Side-chain recognition between a minibinder and a putative mobilization protein

The starting design was an 87-residue helical minibinder directed at a putative mobilization protein from Magnetofaba australis, or possibly a single domain of it. All structures and binding effects described here were computed, and none was measured.

Target sequence: MREKIAKYQREERDILQKQKKAERNRTMRKHSLMGEWLQSQVDQQRDGWSEEKLIDVLDAFLRNPRDRKLFGLPELEQNND

Starting design: MSSSSSSAEGDAEEAKEFLLVHVWIFSMAQKDLEANGGRLEEDIRDAARSAIENIRRYLRENDSPAARAARGWLEELIEDFEELLAA

Structure prediction before any mutation:
């Protein structure tokens, strides 16, 4: 009796972990496709997207100096007091 | 007409642009991971960490209806970045 219960508990845990992994994979695939969609808009200069527009939007949100350098943006002026 | 400057429309456009460029960063990071056999390059790993910080800062600093509507999606995106970083 206890051995059968333990087996079913392991099998249930495995099923739930596979379902959770599948859900995360679907979400990550969705985000990947959206990013590829944006890249395609930029490459084709569709709907107001261009390399210049992409960089302008990134300029509004990137703060880290290494990230800004990655995209060719100047460092932000530091406002440390 | 062309001079319409509703703050609700500006907030919605900002939220859309914020989401799209961070999803684009995620896509770039995922491609880097796949190209390098399950290992992110250090510059890309830093960009993923910064993206998480940017999303958290955006949600903390923005309380518009558009930002609230995007919160669930942005929080899912943080989880996806964390999954990439754990790989």
């Amino acid at each position: 009796m206890r051995e059968k219960i333990a087996k079913y508990q392991r099998e249930e845990r495995d099923i739930l972990q596979k379902q959770k992994k599948a859900e995360r994979n679907r979400t990550m695939r969705k985000h990947s496709l959206m990013g590829e969609w944006l890249q395609s808009q930029v490459d084709q200069q569709r709907d107001g997207w261009s390399e210049e527009k992409l960089i302008d939007v990134l300029d509004a949100f990137l703060r880290n100096p290494r990230d800004r350098k990655l995209f060719g943006l100047p460092e932000l002026e530091q406002n440390n007091d | 007409m062309s001079s319409s400057s509703s703050s609700a429309e500006g907030d919605a456009e900002e939220a859309k642009e914020f989401l799209l460029v961070h999803v684009w960063i995620f896509s770039m990071a995922q491609k880097d991971l796949e190209a390098n056999g399950g290992r992110l390059e250090e510059d890309i790993r830093d960009a993923a960490r910064s993206a998480i910080e940017n999303i958290r800062r955006y949600l903390r600093e923005n309380d518009s209806p558009a930002a609230r509507a995007a919160r669930g999606w942005l929080e899912e995106l943080i989880e996806d970045f964390e999954e990439l970083l754990a790989a």

The binder met a largely helical site on the target, with its first helix supplying most of the contacts. From that helix, F18, L20, V21 and W24 lay against a nonpolar target surface that included W37, L38, L54, V57, L58, F61 and F71. The second helix faced the target's polar stretch from R63 to D67, and the third ran past the target's K21, R24, M28 and H31. Each mutant was made from, and compared with, the best design up to that point, called the parent sequence.

Mutant 1. The edit F18D replaced an aromatic residue in the binder's first helix that had rested against the target's F61. It was predicted to diminish binding sharply, and the mutant could not be placed reliably on the target. Aspartate probably failed to substitute because it removed the ring-to-ring contact and put a charge beside a nonpolar surface, where shedding water is costly. The parent sequence was kept.

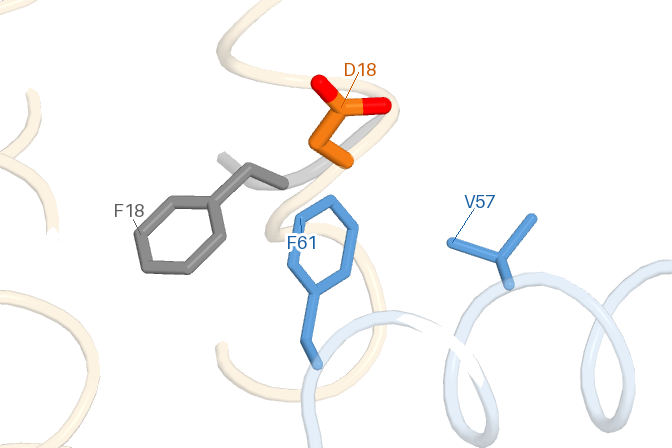
F18D near the target's V57 and F61, with the mutant overlaid on the parent's pose; in the close-ups, the old side chain is gray, the new one orange and target residues blue. Dashes in these pictures mark polar contacts in a single prediction; the text follows the consensus of the predictions, so the two can differ.

Mutant 2. M28W in the first helix was paired with E83I in the third. The binder's M28 had contacted the target's F71, while E83 had formed salt bridges with the target's K21 and R24 and leaned on the target's own M28. Predicted affinity was essentially unchanged. The tryptophan reached target L70 as well as F71, and the isoleucine lay against target R24 and M28 without the salt bridges. Added nonpolar contact may have offset the lost charge pairing, or neither change may have mattered much. The edits were not adopted.

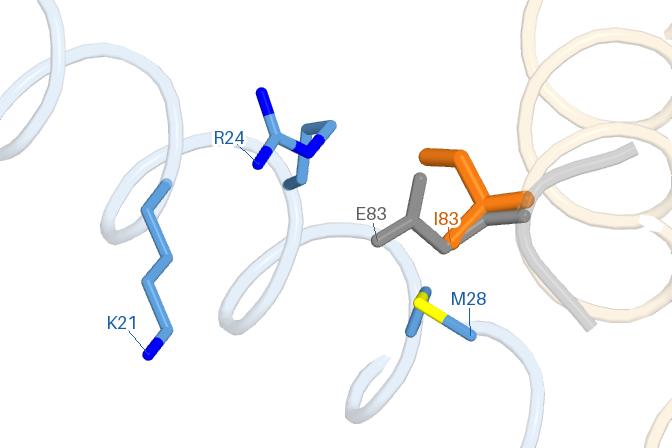
E83I with the target's K21, R24 and M28.

Mutant 3. E17W and H22M both altered the first helix. E17 had formed a salt bridge with the target's K53 and lain against V57, whereas H22 had only grazed the target's F61. The mutant came out far behind in the prediction, with no dependable bound arrangement. Replacing a charge partner of K53 with a bulky ring was a plausible cause, although an effect of H22M could not be excluded. Both edits were dropped.

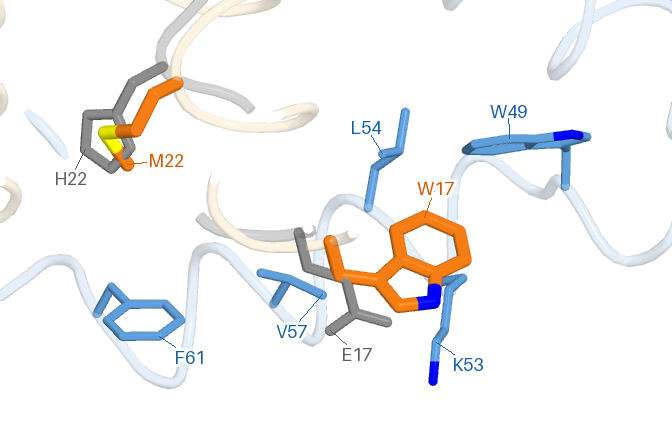
E17W and H22M with the target's W49, K53, L54, V57 and F61.

Mutant 4. L19F changed a first-helix leucine that had made no consistent contact with the target. This edit was expected to enhance affinity. The new ring settled against the target's M34, whose flexible, sulfur-containing side chain is a good partner for aromatic groups, and this probably explained the gain. Elsewhere, the binder's E76 came to rest on target T27 and H31, while its W73 lost contact with H31 and its S50 lost a hydrogen bond to target N64. The mutant became the parent sequence.

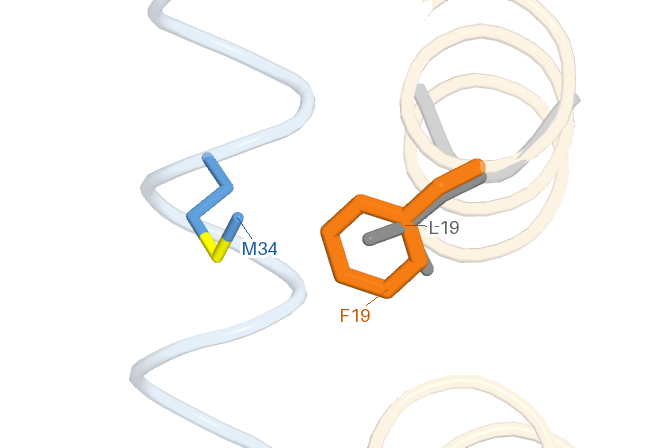
L19F with the target's M34.

Mutant 5. L20Y in the first helix was combined with E61D in the second. L20 had sat against the target's W37, and E61 had just brushed the target's R63. The modelled interaction got weaker. Tyrosine still contacted W37 but found no additional partner, and the shorter aspartate had no steady contact with the target. A rigid ring with a polar tip may have suited this nonpolar site less well than leucine, though the two edits were not separated. The parent sequence stood.

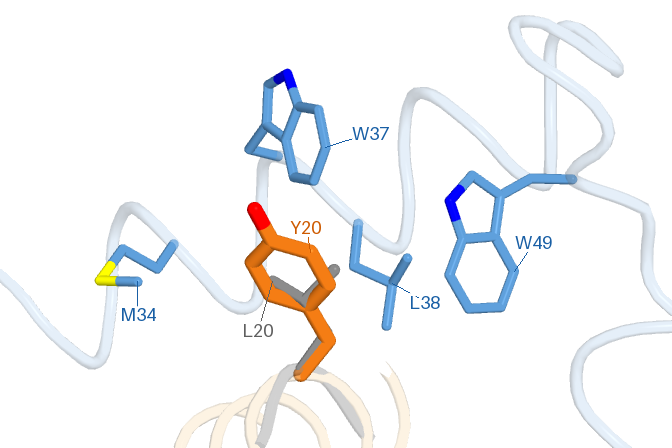
L20Y with the target's M34, W37, L38 and W49.

Mutant 6. K31R exchanged one positive side chain for another in the first helix, where the lysine had lain against the target's E36. The mutant scored about level with the parent sequence. Arginine made only glancing contact with E36, suggesting either that close packing there counted for little or that keeping the charge was enough. The lysine was retained.

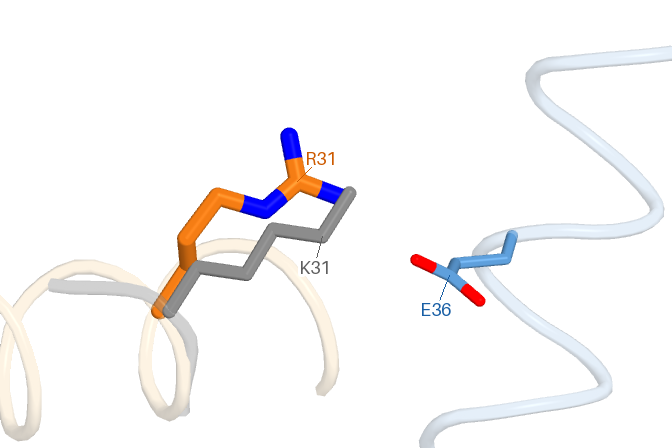
K31R with the target's E36.

Mutant 7. L20F and F26L swapped an aliphatic and an aromatic side chain along the first helix. L20 had contacted the target's W37, and F26 had covered the target's M28 and H31. Together the edits were expected to reduce affinity greatly, and no convincing bound pose emerged. As in mutant 5, a ring at position 20 may have fitted poorly, but the smaller leucine at position 26 could also have left M28 and H31 less well covered. Neither edit was carried forward.

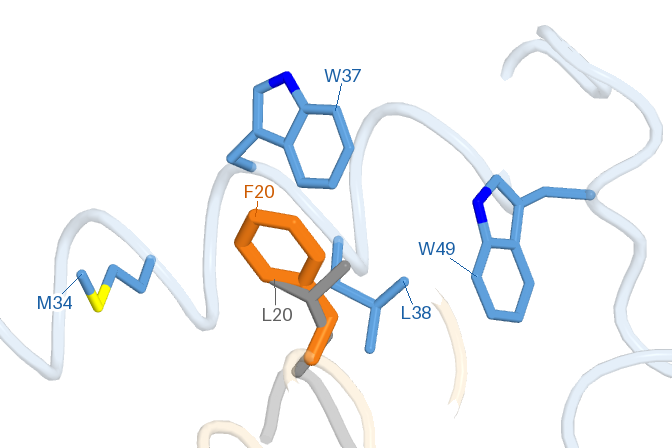
L20F with the target's M34, W37, L38 and W49.

Mutant 8. E14R in the first helix accompanied D80S in the third. E14 had been in only marginal contact with the target's F61. D80 had lain against target T27 and M28, with hydrogen bonds to the M28 backbone and to H31. The pair was predicted to boost binding. The arginine remained at the fringe of F61, while the serine kept a hydrogen bond to H31 and nestled against it. A small neutral group may have satisfied the histidine without the cost of partly burying a charge. Both edits also made the binder less negative, so neither could be credited alone. Both entered the parent sequence.

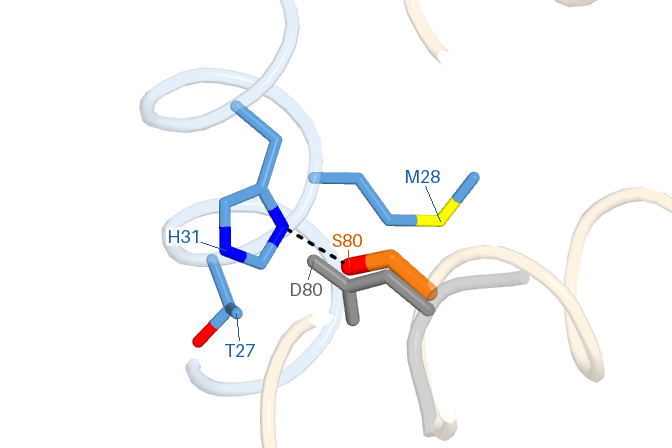
D80S with the target's T27, M28 and H31.

Mutant 9. E17I and S80M put nonpolar side chains at two polar positions. In the first helix, E17 had paired with the target's K53 and touched V57; in the third, S80 had hydrogen-bonded to the target's H31 and rested on it. The mutant scored far below the parent sequence in the prediction, and its position on the target was uncertain. Neither new side chain could reproduce the polar bond it displaced. The resemblance to mutant 3 suggested that E17 mattered, but in both cases a second edit clouded the inference. The parent sequence was unchanged.

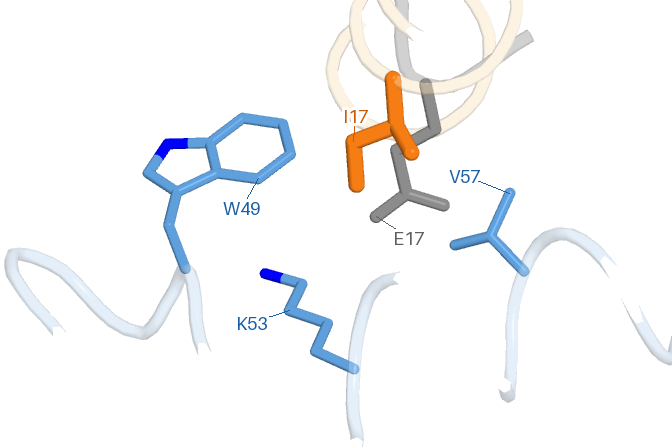
E17I with the target's W49, K53 and V57.

Mutant 10. S50R in the second helix and L77Y in the third each enlarged a contact residue. S50 had hydrogen-bonded to the target's D67, and L77 had lain on the target's H31. The modelled interaction got much weaker. The arginine formed a salt bridge with D67 and touched N64, but also came close to the target's positive R66. The tyrosine contacted target H31 and M34. The first helix gained some contacts and lost others, including the hydrogen bond from the binder's W24 to target Q39. Charge repulsion, or a shift forced by the added bulk, may have outweighed the new interactions. The edits were discarded.

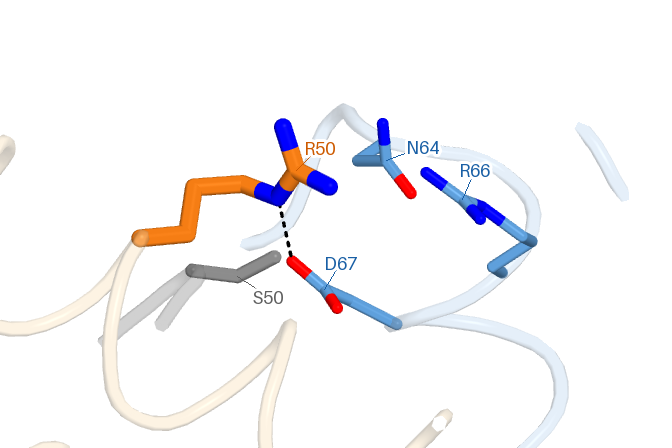
S50R with the target's N64, R66 and D67.

Mutant 11. E76V and L84F both lay in the third helix. E76 had rested on the target's T27 and H31 and formed a salt bridge with its K30, while L84 had barely reached the target's M28. The prediction showed no appreciable change in binding. Valine only skimmed T27 and H31, and phenylalanine stayed at the edge of M28. The binder's S80 gained contact with target M28, and the binder's M28 lost contact with target F71. The K30 salt bridge appeared dispensable in this combination, perhaps because exposed ion pairs compete with water. The parent sequence was kept.

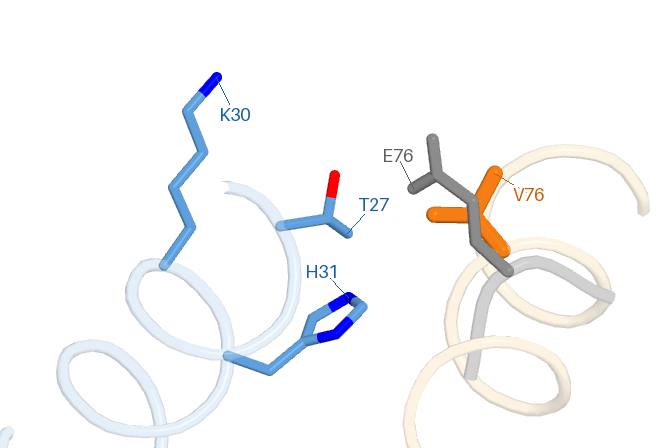
E76V with the target's T27, K30 and H31.

Mutant 12. L84N placed a polar amide near the end of the third helix, where leucine had made only slight contact with the target's M28. It was predicted to diminish binding severely. Asparagine touched M28 just as lightly, so local contacts did not explain the result. The binder's F26, however, lost its contacts with target M28, H31 and S32, although Q30 gained one with target M28 and D43 formed a salt bridge with target R66. Since phenylalanine had been tolerated in mutant 11, a nonpolar residue at position 84 may have helped hold the binder's helices in place. The leucine stayed.

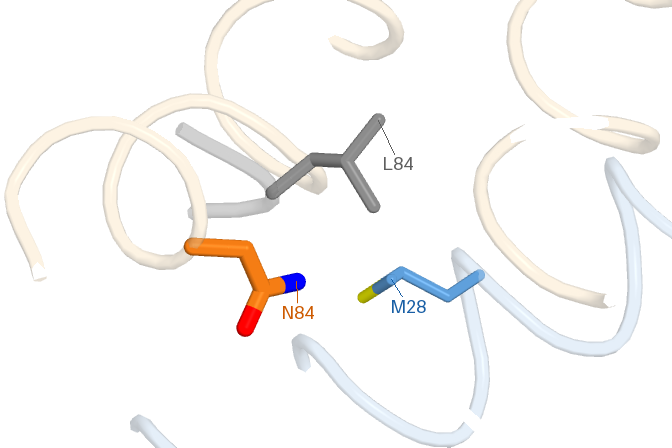
L84N with the target's M28.

Mutant 13. A47L and A51S changed two alanines in the second helix. A47 had scarcely touched the target's D67 and L70, and A51 had had no regular target contact. This mutant came out ahead in the prediction. The leucine fitted against target D67, L70 and F71, while the serine still made no steady contact. The binder's E17 and V21 also gained contact with target W49, and V21 with L54, whereas I44 lost contact with target L70. Filling space beside the nonpolar L70 and F71 was the likeliest explanation, though A47L was not tested alone. Both edits joined the parent sequence.

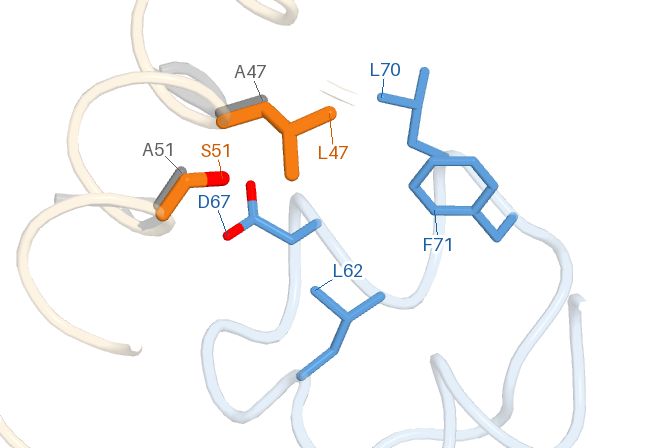
A47L and A51S with the target's L62, D67, L70 and F71.

Mutant 14. V23A trimmed a first-helix valine that had sat against the target's H31 and M34. Expected affinity stayed about the same. Alanine only brushed target H31, M34 and G35, but the binder's F19 now reached H31. That neighbouring ring may have compensated for the smaller side chain. The valine was retained.

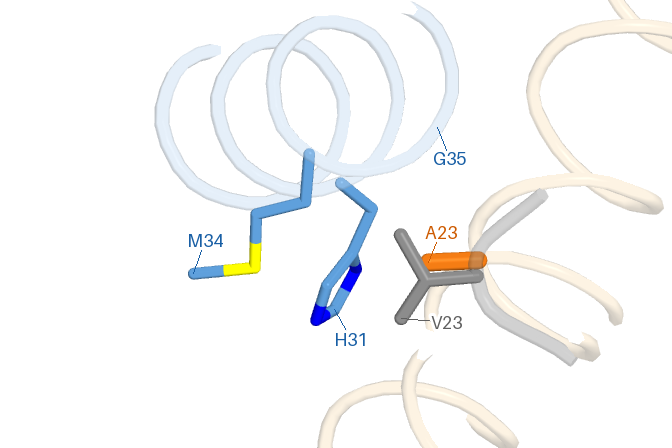
V23A with the target's H31, M34 and G35.

Mutant 15. L47A restored the original alanine in the second helix, and S80N altered the third. L47 had contacted the target's D67, L70 and F71, and S80 had both packed against and hydrogen-bonded to the target's H31. The combination was expected to reduce affinity substantially. Alanine made no lasting contact. Asparagine hydrogen-bonded to target H31 and to the side chain and backbone of T27, and lay against T27 and M28. Meanwhile, the binder's V21 lost target L54 and its E83 lost the salt bridge to target K21. The result was consistent with an important role for L47, although asparagine might itself have been too large for position 80. Neither edit was kept.

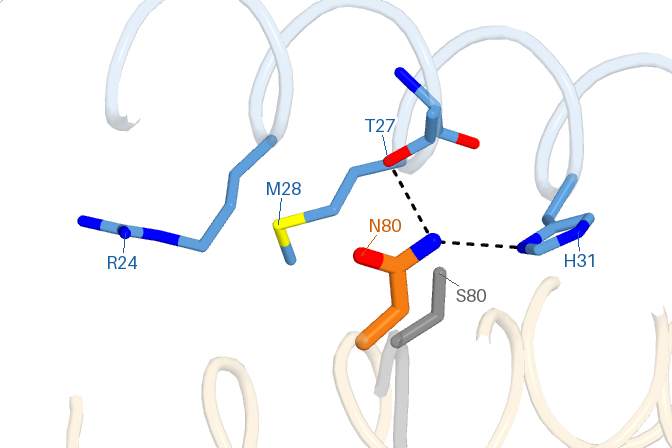
S80N with the target's R24, T27, M28 and H31.

Mutant 16. L20M and K31H were both in the first helix, where L20 had contacted the target's W37 and K31 had formed a salt bridge with the target's E36. The modelled interaction was neither clearly stronger nor clearly weaker. Methionine spread across target M34, W37 and L38, and histidine lay against E36 and hydrogen-bonded to it. A flexible chain perhaps adapted to position 20 more readily than the rings of mutants 5 and 7, though each of these mutants carried a second edit. The parent sequence remained in place.

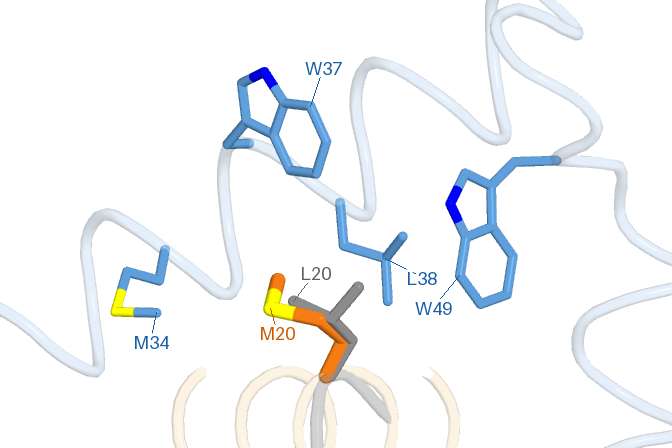
L20M with the target's M34, W37, L38 and W49.

The best design overall was mutant 13, which carried E14R, L19F, A47L, A51S and D80S. It scored far above the starting design in predicted binding, and its interface was modelled with confidence.

Final design: MSSSSSSAEGDAERAKEFFLVHVWIFSMAQKDLEANGGRLEEDIRDLARSSIENIRRYLRENDSPAARAARGWLEELIESFEELLAA

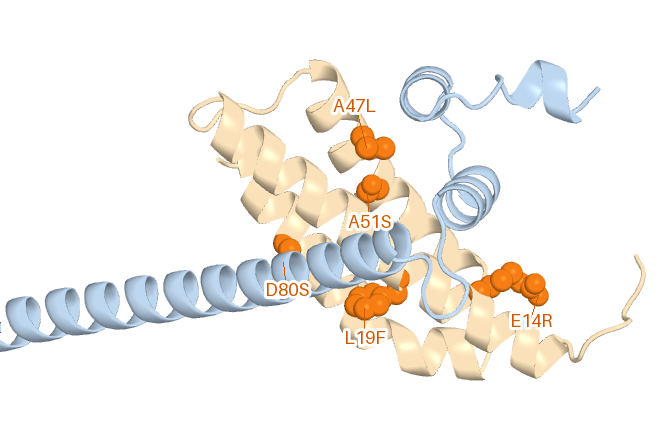
The whole final complex, with the target in pale blue, the binder in pale orange and the side chains that differ from the starting design as orange spheres.

The predictions favored a binder whose first helix presented a broad nonpolar face. The clearest evidence, from single edits, supported aromatic rings at binder position 18, against target F61, and position 19, against target M34. The binder's V21 and W24 covered much of the remaining nonpolar surface but were never varied, and F26 lay over target M28, H31 and S32. Paired edits pointed to leucine at position 47, beside target L70 and F71, and to leucine or methionine rather than a ring at position 20, beside target W37.

Around this core, and again on the evidence of paired edits, the predictions favored glutamate at binder position 17 for target K53, and small serines at positions 50 and 80 for target D67 and H31. Positions 23, 28, 31, 76 and 83 tolerated the substitutions tried. The changes to avoid were a negative charge at position 18, a polar amide in place of the nonpolar residue at position 84 and, less certainly, a long positive side chain near target R66. Extra salt bridges or hydrogen bonds did not by themselves improve predicted binding, and the gains most often came with well-fitted nonpolar contact.